The target was the heme-degrading monooxygenase HmoA from Ferrimonas.

Target sequence: MITVILEVYPTETGKGALMALASQLLELINEHPGLVSIERFQSMMDEHRLLSLSFWQSIQDVDSWHQHLKRIVAEDPHHRDLIRHYRLRICKVMLDESGDQARLSHLIES

Starting binder, the first template: SELEELRELVEYAREKLEELHERALREAGLKGPPIRFGDSIPNPTPEDLLKMIENLIRMFAELVGDPEARREARRVARRARRIRRRIYR

Predicted starting complex, target first:
């Protein structure tokens, strides 16, 4: 399983257009092969800080989406004016564990 | 306390804004998770909470053409002003 972490800092004037573009891309990414889940976050302390967290079955699926996304972004040269800064991290998941309070209690008592 | 009231107002505004964003997605025919609003700030000060509220009010305004977003922004702003007056009187 692969995790993709994307931090995006829109320009002061570009946030509205970036949010609109992101909403349009949402349907496309949800249909992309290998996507397990995606969440998007907006900072309350910094209105110009966005975070995307997604999980993918394979690095090949991530690479396929990345190439598709690049083509979409390149279609309009004004897209570069929407983002002041971004940081992309692609990580391999070494452990994937979930549980609730009952499971945590068993682990502590053991 | 005024700190607890500010925390409650941040939570109210955050939840309402997430609901409105989810509705906007549905009206556009998109089926995906709504945008989450959040930060990890241990022990926020009243100034931190007031800044979050000011940002949330502006984010209601980003939902252009949504009358409920306008009403909620005004509601949140009025409550924030009352709490702020009690802190800085």
């Amino acid at each position: 399983m692969i995790t993709v972490i994307l931090e995006v800092y829109p320009t002061e004037t570009g946030k509205g257009a970036l949010m609109a573009l992101a909403s349009q891309l949402l349907e496309l990414i949800n249909e992309h092969p290998g996507l397990v889940s995606i969440e998007r976050f907006q900072s309350m302390m910094d209105e110009h800080r966005l975070l995307s967290l997604s999980f993918w079955q394979s690095i090949q699926d991530v690479d396929s989406w990345h190439q598709h996304l690049k083509r979409i972004v390149a279609e309009d040269p004004h897209h570069r004016d929407l983002i002041r800064h971004y940081r992309l991290r692609i990580c391999k998941v070494m452990l994937d564990e979930s549980g609730d309070q009952a499971r945590l209690s068993h682990l502590i008592e053991s | 306390s005024e700190l607890e009231e500010l925390r409650e107002l941040v939570e109210y505004a955050r939840e309402k804004l997430e609901e409105l964003h989810e509705r906007a997605l549905r009206e556009a025919g998109l089926k995906g998770p709504p945008i989450r609003f959040g930060d990890s700030i241990p022990n926020p000060t009243p100034e931190d909470l007031l800044k979050m509220i000011e940002n949330l009010i502006r984010m209601f305004a980003e939902l252009v053409g949504d009358p409920e977003a306008r009403r909620e922004a005004r509601r949140v702003a009025r409550r924030a002003r009352r709490i702020r007056r009690r802190i800085y009187r």

All structures and effects on binding described here were predicted by computer, not measured.

## Design 1: L30W+D48S

Binder L30, in a loop, lay against target S23 and E27, while D48 in helix 2 touched target M45. The variant's predicted grip loosened sharply. No reliable bound arrangement emerged, so neither mutation could be singled out.

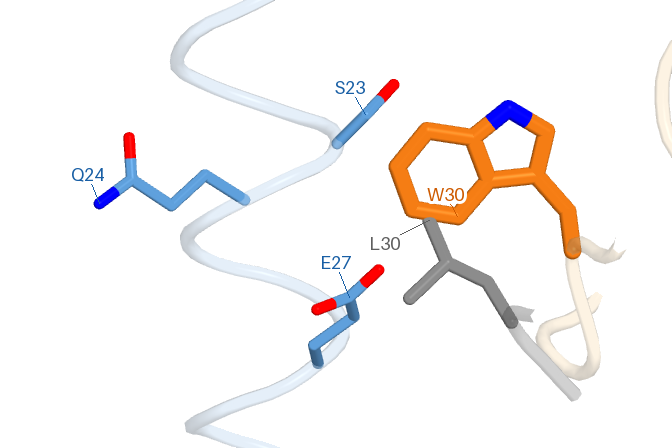
L30W near target S23, Q24 and E27, with the old side chain gray, the new one orange and target residues blue. Here and below, any dashes link polar atoms that lie close in one sampled model; the text counts only contacts that most of the models share.

## Design 2: G38V

G38, in the binder's strand, made backbone hydrogen bonds with target Q42. Given G38V, the model expected improved binding, and this became the template. V38 kept that pairing, extended it to target M44 and packed against F41, although binder D39 lost its hydrogen bonds to target S43 and M44. Valine favors strand geometry and probably steadied the pairing while adding nonpolar contact.

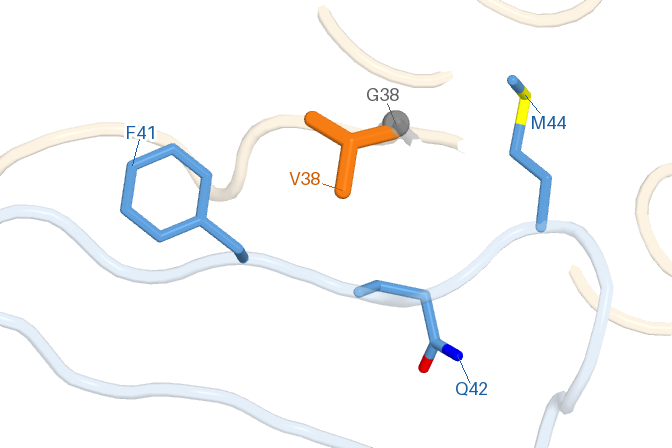
G38V with target F41, Q42 and M44.

## Design 3: P33Y+I35M

In the binder's loop, P33 touched target I38, and I35 touched M19, R40, F41 and Q42. Together, the mutations were predicted to be roughly binding-neutral, so the template stayed. Y33 additionally reached target L26 and N30, but M35 lost M19 and binder L30 lost S23. Gains and losses may have canceled.

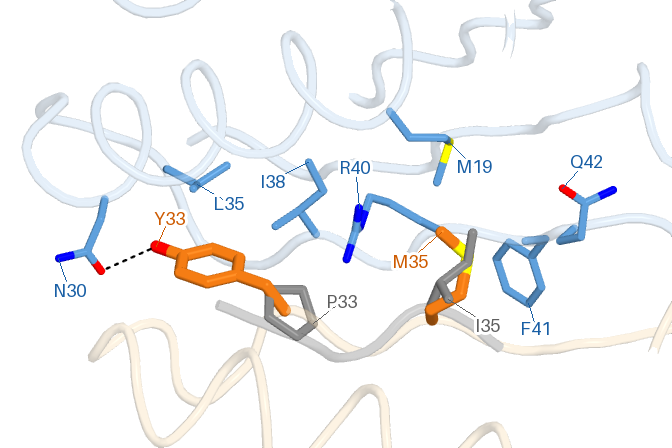
P33Y+I35M with target M19, N30, I38 and R40 to Q42.

## Design 4: D39M

Binder D39, just past the strand, rested against target M44. Per the model, D39M probably impaired recognition. M39 only grazed M44, and binder K51 lost contact with target M45. A small polar residue may suit this loop better, even beside nonpolar neighbors.

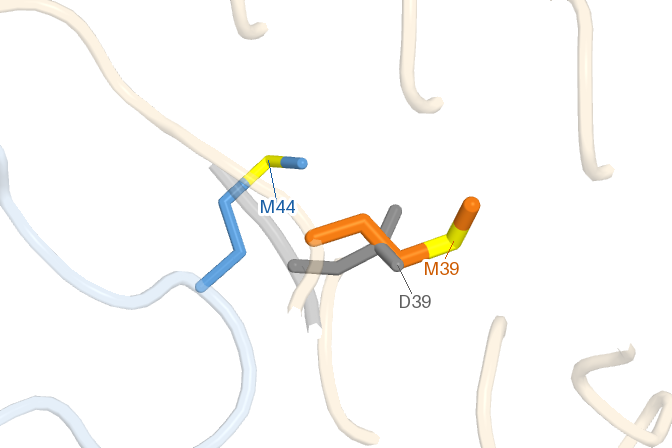
D39M beside target M44.

## Design 5: L25E+L30V

Binder L25, in helix 1, only brushed target L26, and L30 touched S23. With both mutations, the binder was predicted to outbind the template and replaced it. E25 formed a salt bridge with target R40 and V30 kept the S23 contact, while binder R36 lost its salt bridge to target E39. Trading an underused leucine for a charge pair plausibly helped, though neither mutation was tested alone.

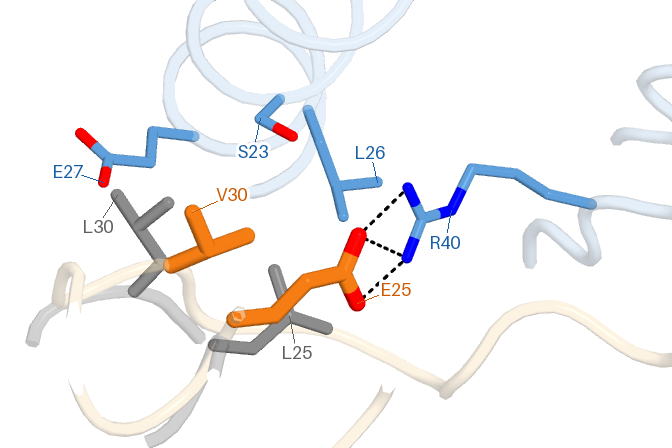
L25E+L30V with target S23, L26, E27 and R40.

## Design 6: P33K

Binder P33 packed against target I38 and hydrogen-bonded through its backbone to R40. P33K produced looser predicted binding than the template. K33 kept the hydrogen bond but left I38 for target E39, which also regained its salt bridge with binder R36. The I38 contact, retained by tyrosine in design 3, may have mattered more.

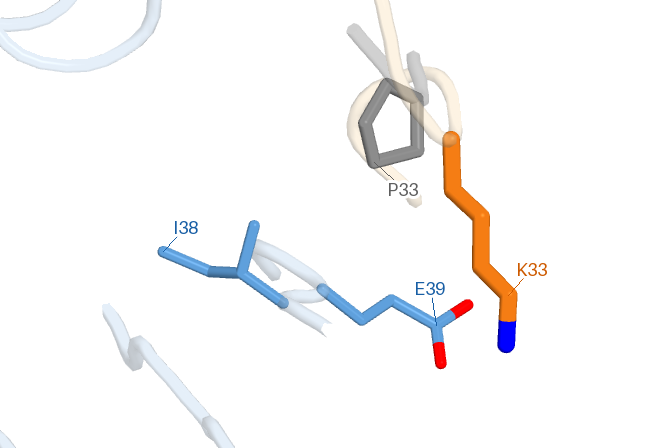
P33K with target I38 and E39.

## Design 7: D39L+L56P

Binder D39 and L56, the latter in helix 2, both touched target M44. The variant's modelled grip weakened greatly. Both new residues still met M44, and L39 also reached M45, but binder V10 lost M44 and K51 lost M45. Proline likely distorted the helix, although D39L may also have contributed.

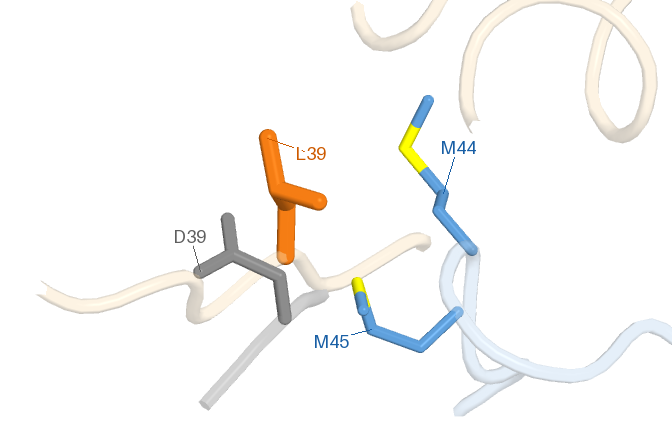
D39L with target M44 and M45.

## Design 8: G29A+M59K

Binder loop residue G29 skimmed target E27, and M59 in helix 2 lay against Q42 and E47. Given these mutations, the model expected greatly diminished binding. A29 had no consistent target contact. K59 hydrogen-bonded to target Q42 and the E47 backbone but sat near K15, so charge repulsion may have outweighed those bonds. Losing glycine's flexibility was another possible cost.

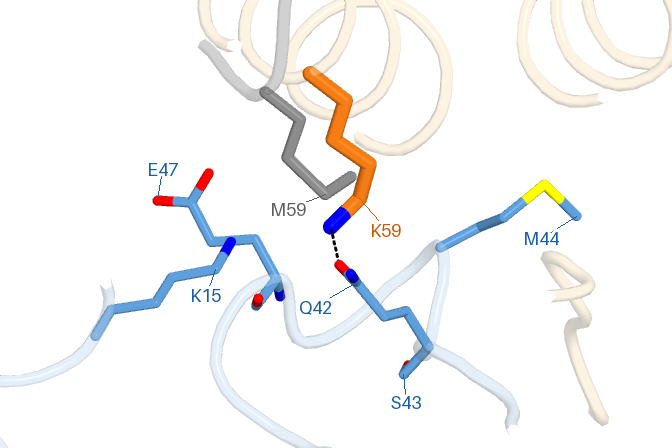
M59K with target K15, Q42, S43, M44 and E47.

## Design 9: F37I

F37, in the binder's strand, packed against target Q42 and M44. F37I was predicted to hinder binding severely. I37 touched the same residues, though binder K51 lost target M45. These contacts hardly explained so large a drop, but the aromatic ring may have filled space that isoleucine could not.

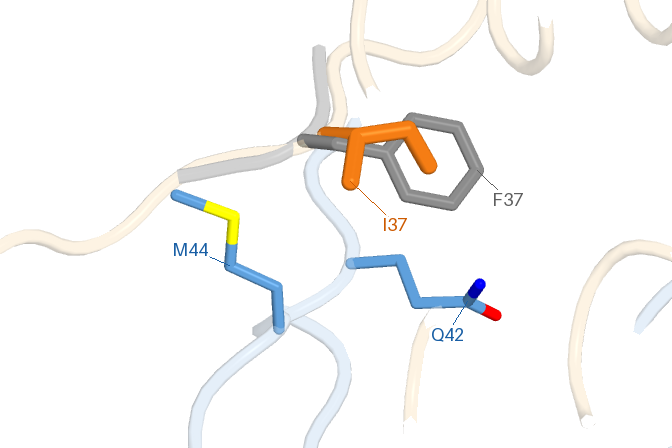
F37I with target Q42 and M44.

## Design 10: R36H+N55K

Binder R36 paired its backbone with target R40 and Q42 and touched F41, while N55 in helix 2 hydrogen-bonded to the backbone of target M44 and M45. Per the model, R36H+N55K probably impaired recognition badly. The complex could not be modelled with confidence, and either substitution could have been responsible.

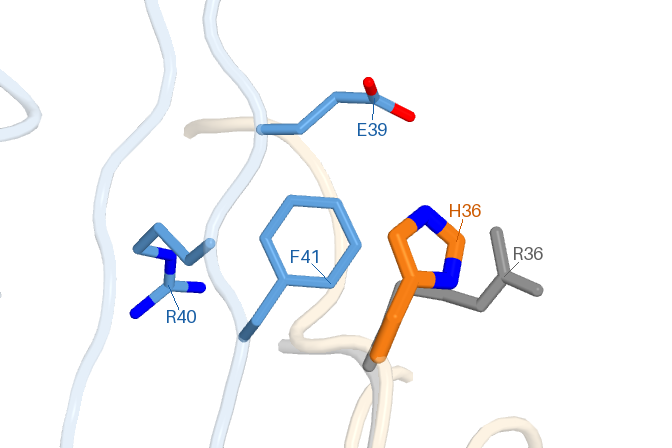
R36H near target E39, R40 and F41.

## Design 11: I41V+D48Y

Binder loop residue I41 packed against target M45, which binder D48 touched only lightly. With both mutations, the binder was predicted to underperform the template. Y48 settled against M45, while V41 made no lasting target contact. Moving bulk from loop to helix apparently fitted less well, though the two effects could not be separated.

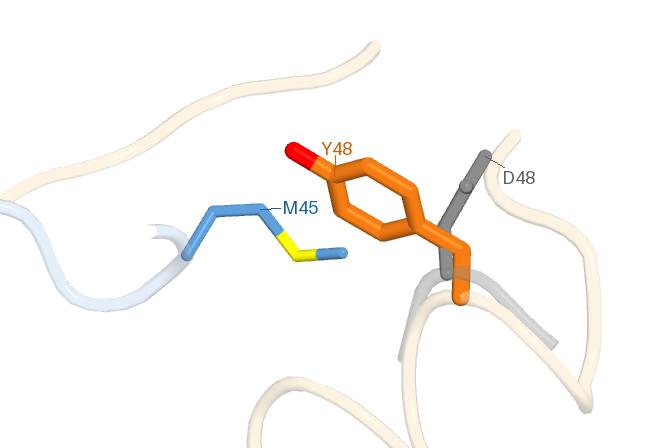
D48Y beside target M45.

## Design 12: R58I

R58, in the binder's helix 2, lay against target E47 and formed a salt bridge with it. R58I produced weaker computed binding than the template. Short and uncharged, I58 scarcely reached E47, and losing the charge pair was the likely cause.

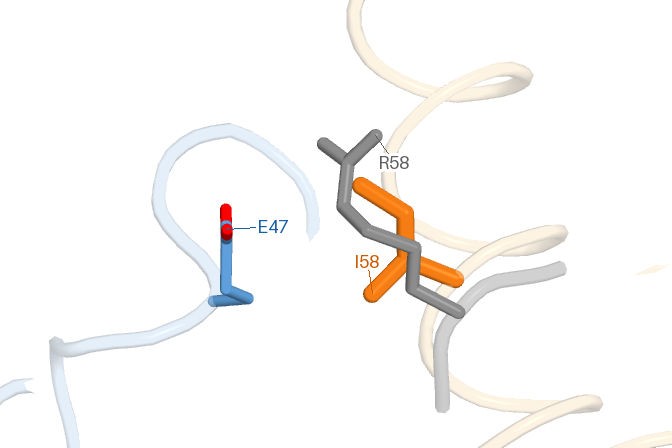
R58I beside target E47.

## Design 13: M52F

Binder M52, in helix 2, packed against target M44 and M45. The predicted grip of the M52F variant slackened markedly. F52 touched only M45, and binder V10 also lost M44. The rigid ring probably disturbed the nonpolar cluster around that methionine.

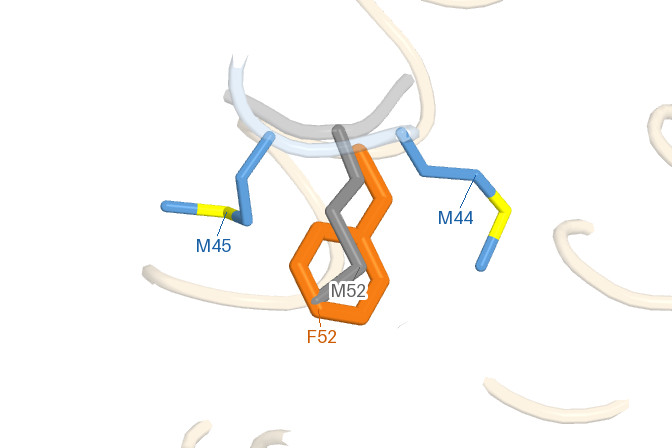
M52F with target M44 and M45.

## Design 14: E25W+V38M

Binder E25 formed a salt bridge with target R40, while V38 touched F41 and paired with the Q42 and M44 backbone. Given E25W+V38M, the model expected much poorer binding. M38 preserved valine's contacts, whereas W25 merely leaned on R40. The missing salt bridge was the visible loss, but methionine's weaker strand preference may also have counted.

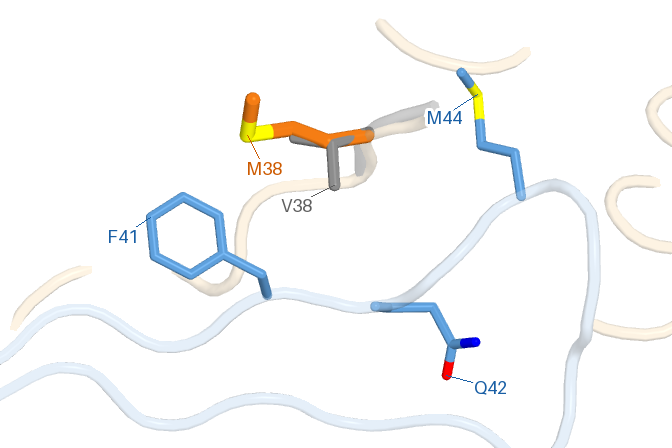
V38M with target F41, Q42 and M44.

## Design 15: I41T+M52I

Binder I41 touched target M45, and M52 touched both M44 and M45. I41T+M52I was predicted to help binding and became the template. T41 only brushed M45, but I52 kept both methionines and binder D48 now packed against M45. Compact isoleucine may have fitted where phenylalanine had not, although threonine's share of the gain was unknown.

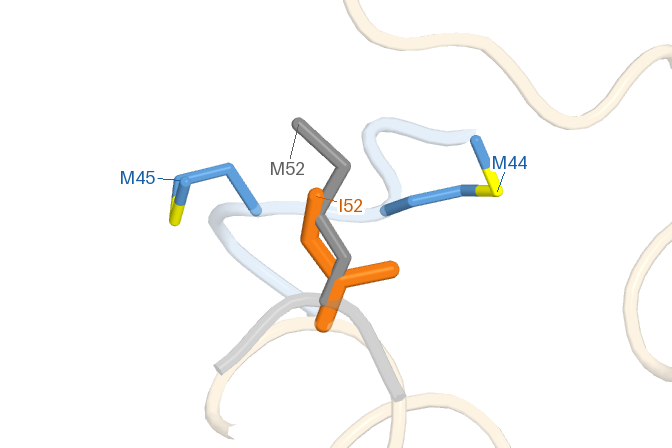
M52I with target M44 and M45.

## Design 16: G29I+N55L

Binder G29 grazed target E27, and N55 hydrogen-bonded to the backbone of target M44 and M45. Per the model, this pair probably damaged recognition severely. No dependable complex was obtained. Leucine's side chain cannot make asparagine's hydrogen bonds, and isoleucine may have strained the loop.

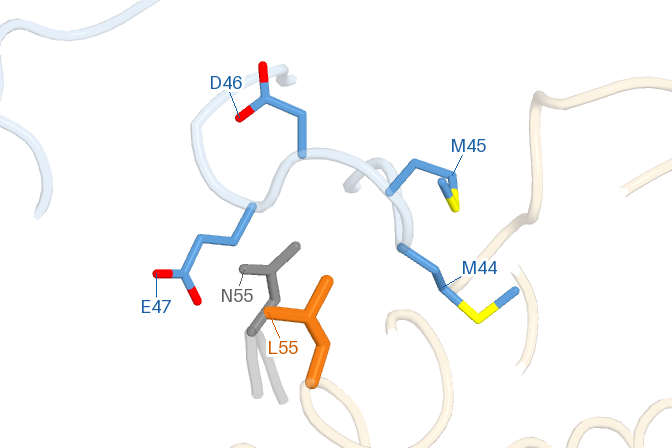
N55L near target M44, M45, D46 and E47.

## Design 17: G29A+V38I

Binder G29 lay at the edge of target E27, while V38 touched F41 and paired with Q42 and M44. With G29A+V38I, the binder was predicted to fall short of the template. Both new residues kept essentially the same contacts, leaving the decline unexplained. A need for glycine at 29 would fit designs 8 and 16 too, but that position was never changed alone.

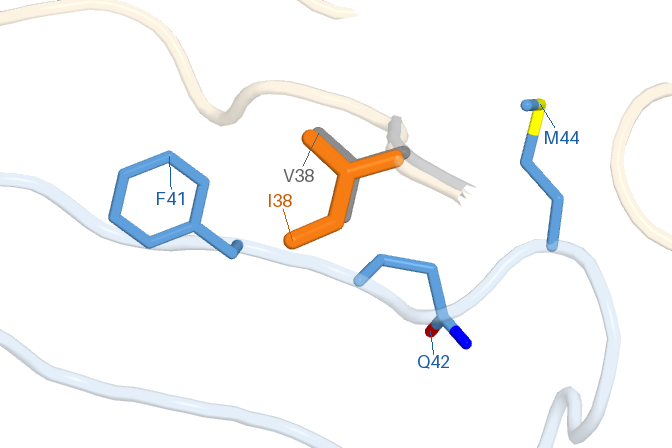
V38I with target F41, Q42 and M44.

## Design 18: N55Y

Binder N55 held the backbone of target M44 and M45 through hydrogen bonds. N55Y produced far looser predicted binding than the template. Y55 instead packed against target M44 and H48, and the binder shifted, losing contacts from its P33 to I38, D39 to M44 and R58 to E47. This lone mutation suggested that asparagine's small polar side chain anchored the loop, consistent with designs 10 and 16.

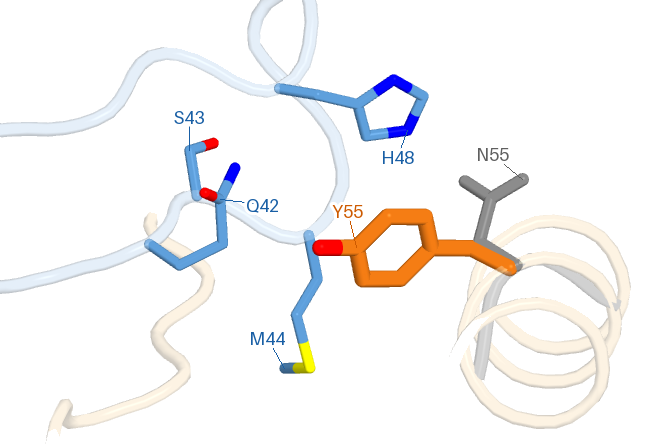
N55Y with target Q42, S43, M44 and H48, the old binder overlaid on the new pose.

## The resulting binder

Design 15 was the best overall, carrying L25E+L30V+G38V+I41T+M52I. Its interface was modelled confidently, and its predicted binding was far better than that of the starting binder.

Final sequence: SELEELRELVEYAREKLEELHERAEREAGVKGPPIRFVDSTPNPTPEDLLKIIENLIRMFAELVGDPEARREARRVARRARRIRRRIYR

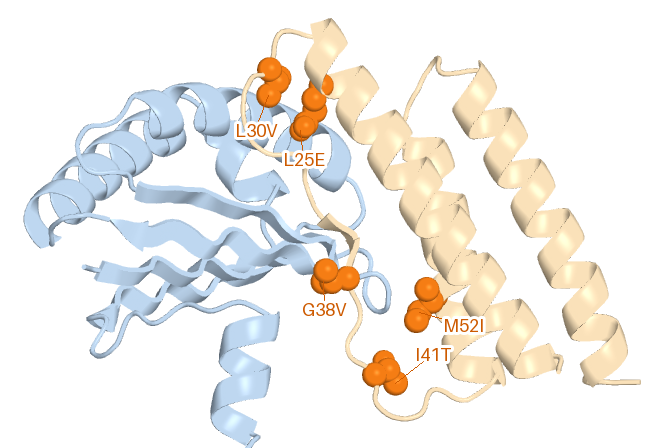
The final complex, with the target pale blue, the binder pale orange and side chains changed from the start as orange spheres.

The predictions favored a binder strand, residues 36 to 38, paired with the target's backbone from R40 to M44, with aromatic F37 against Q42 and M44 and valine at 38 against F41. Target M44 and M45 were best served by a close-fitting nonpolar cluster, including binder V10, I52 and L56, with N55 hydrogen-bonding to their backbone.

Around that core, the predictions favored complementary charges: binder E25 opposite target R40 and R58 opposite E47. Binder E62 also paired with target K15, though it was never varied. In the loops, the better designs kept aspartate at 39 and contact between binder position 33 and target I38.

The clearest changes to avoid were replacing N55, putting phenylalanine at 52, removing the ring at 37, stripping the charge from 58, and introducing lysine at 33 or methionine at 39. On the weaker evidence of paired mutations, the predictions also argued against proline within helix 2, a positive charge near target K15, tryptophan at 30 and replacing G29.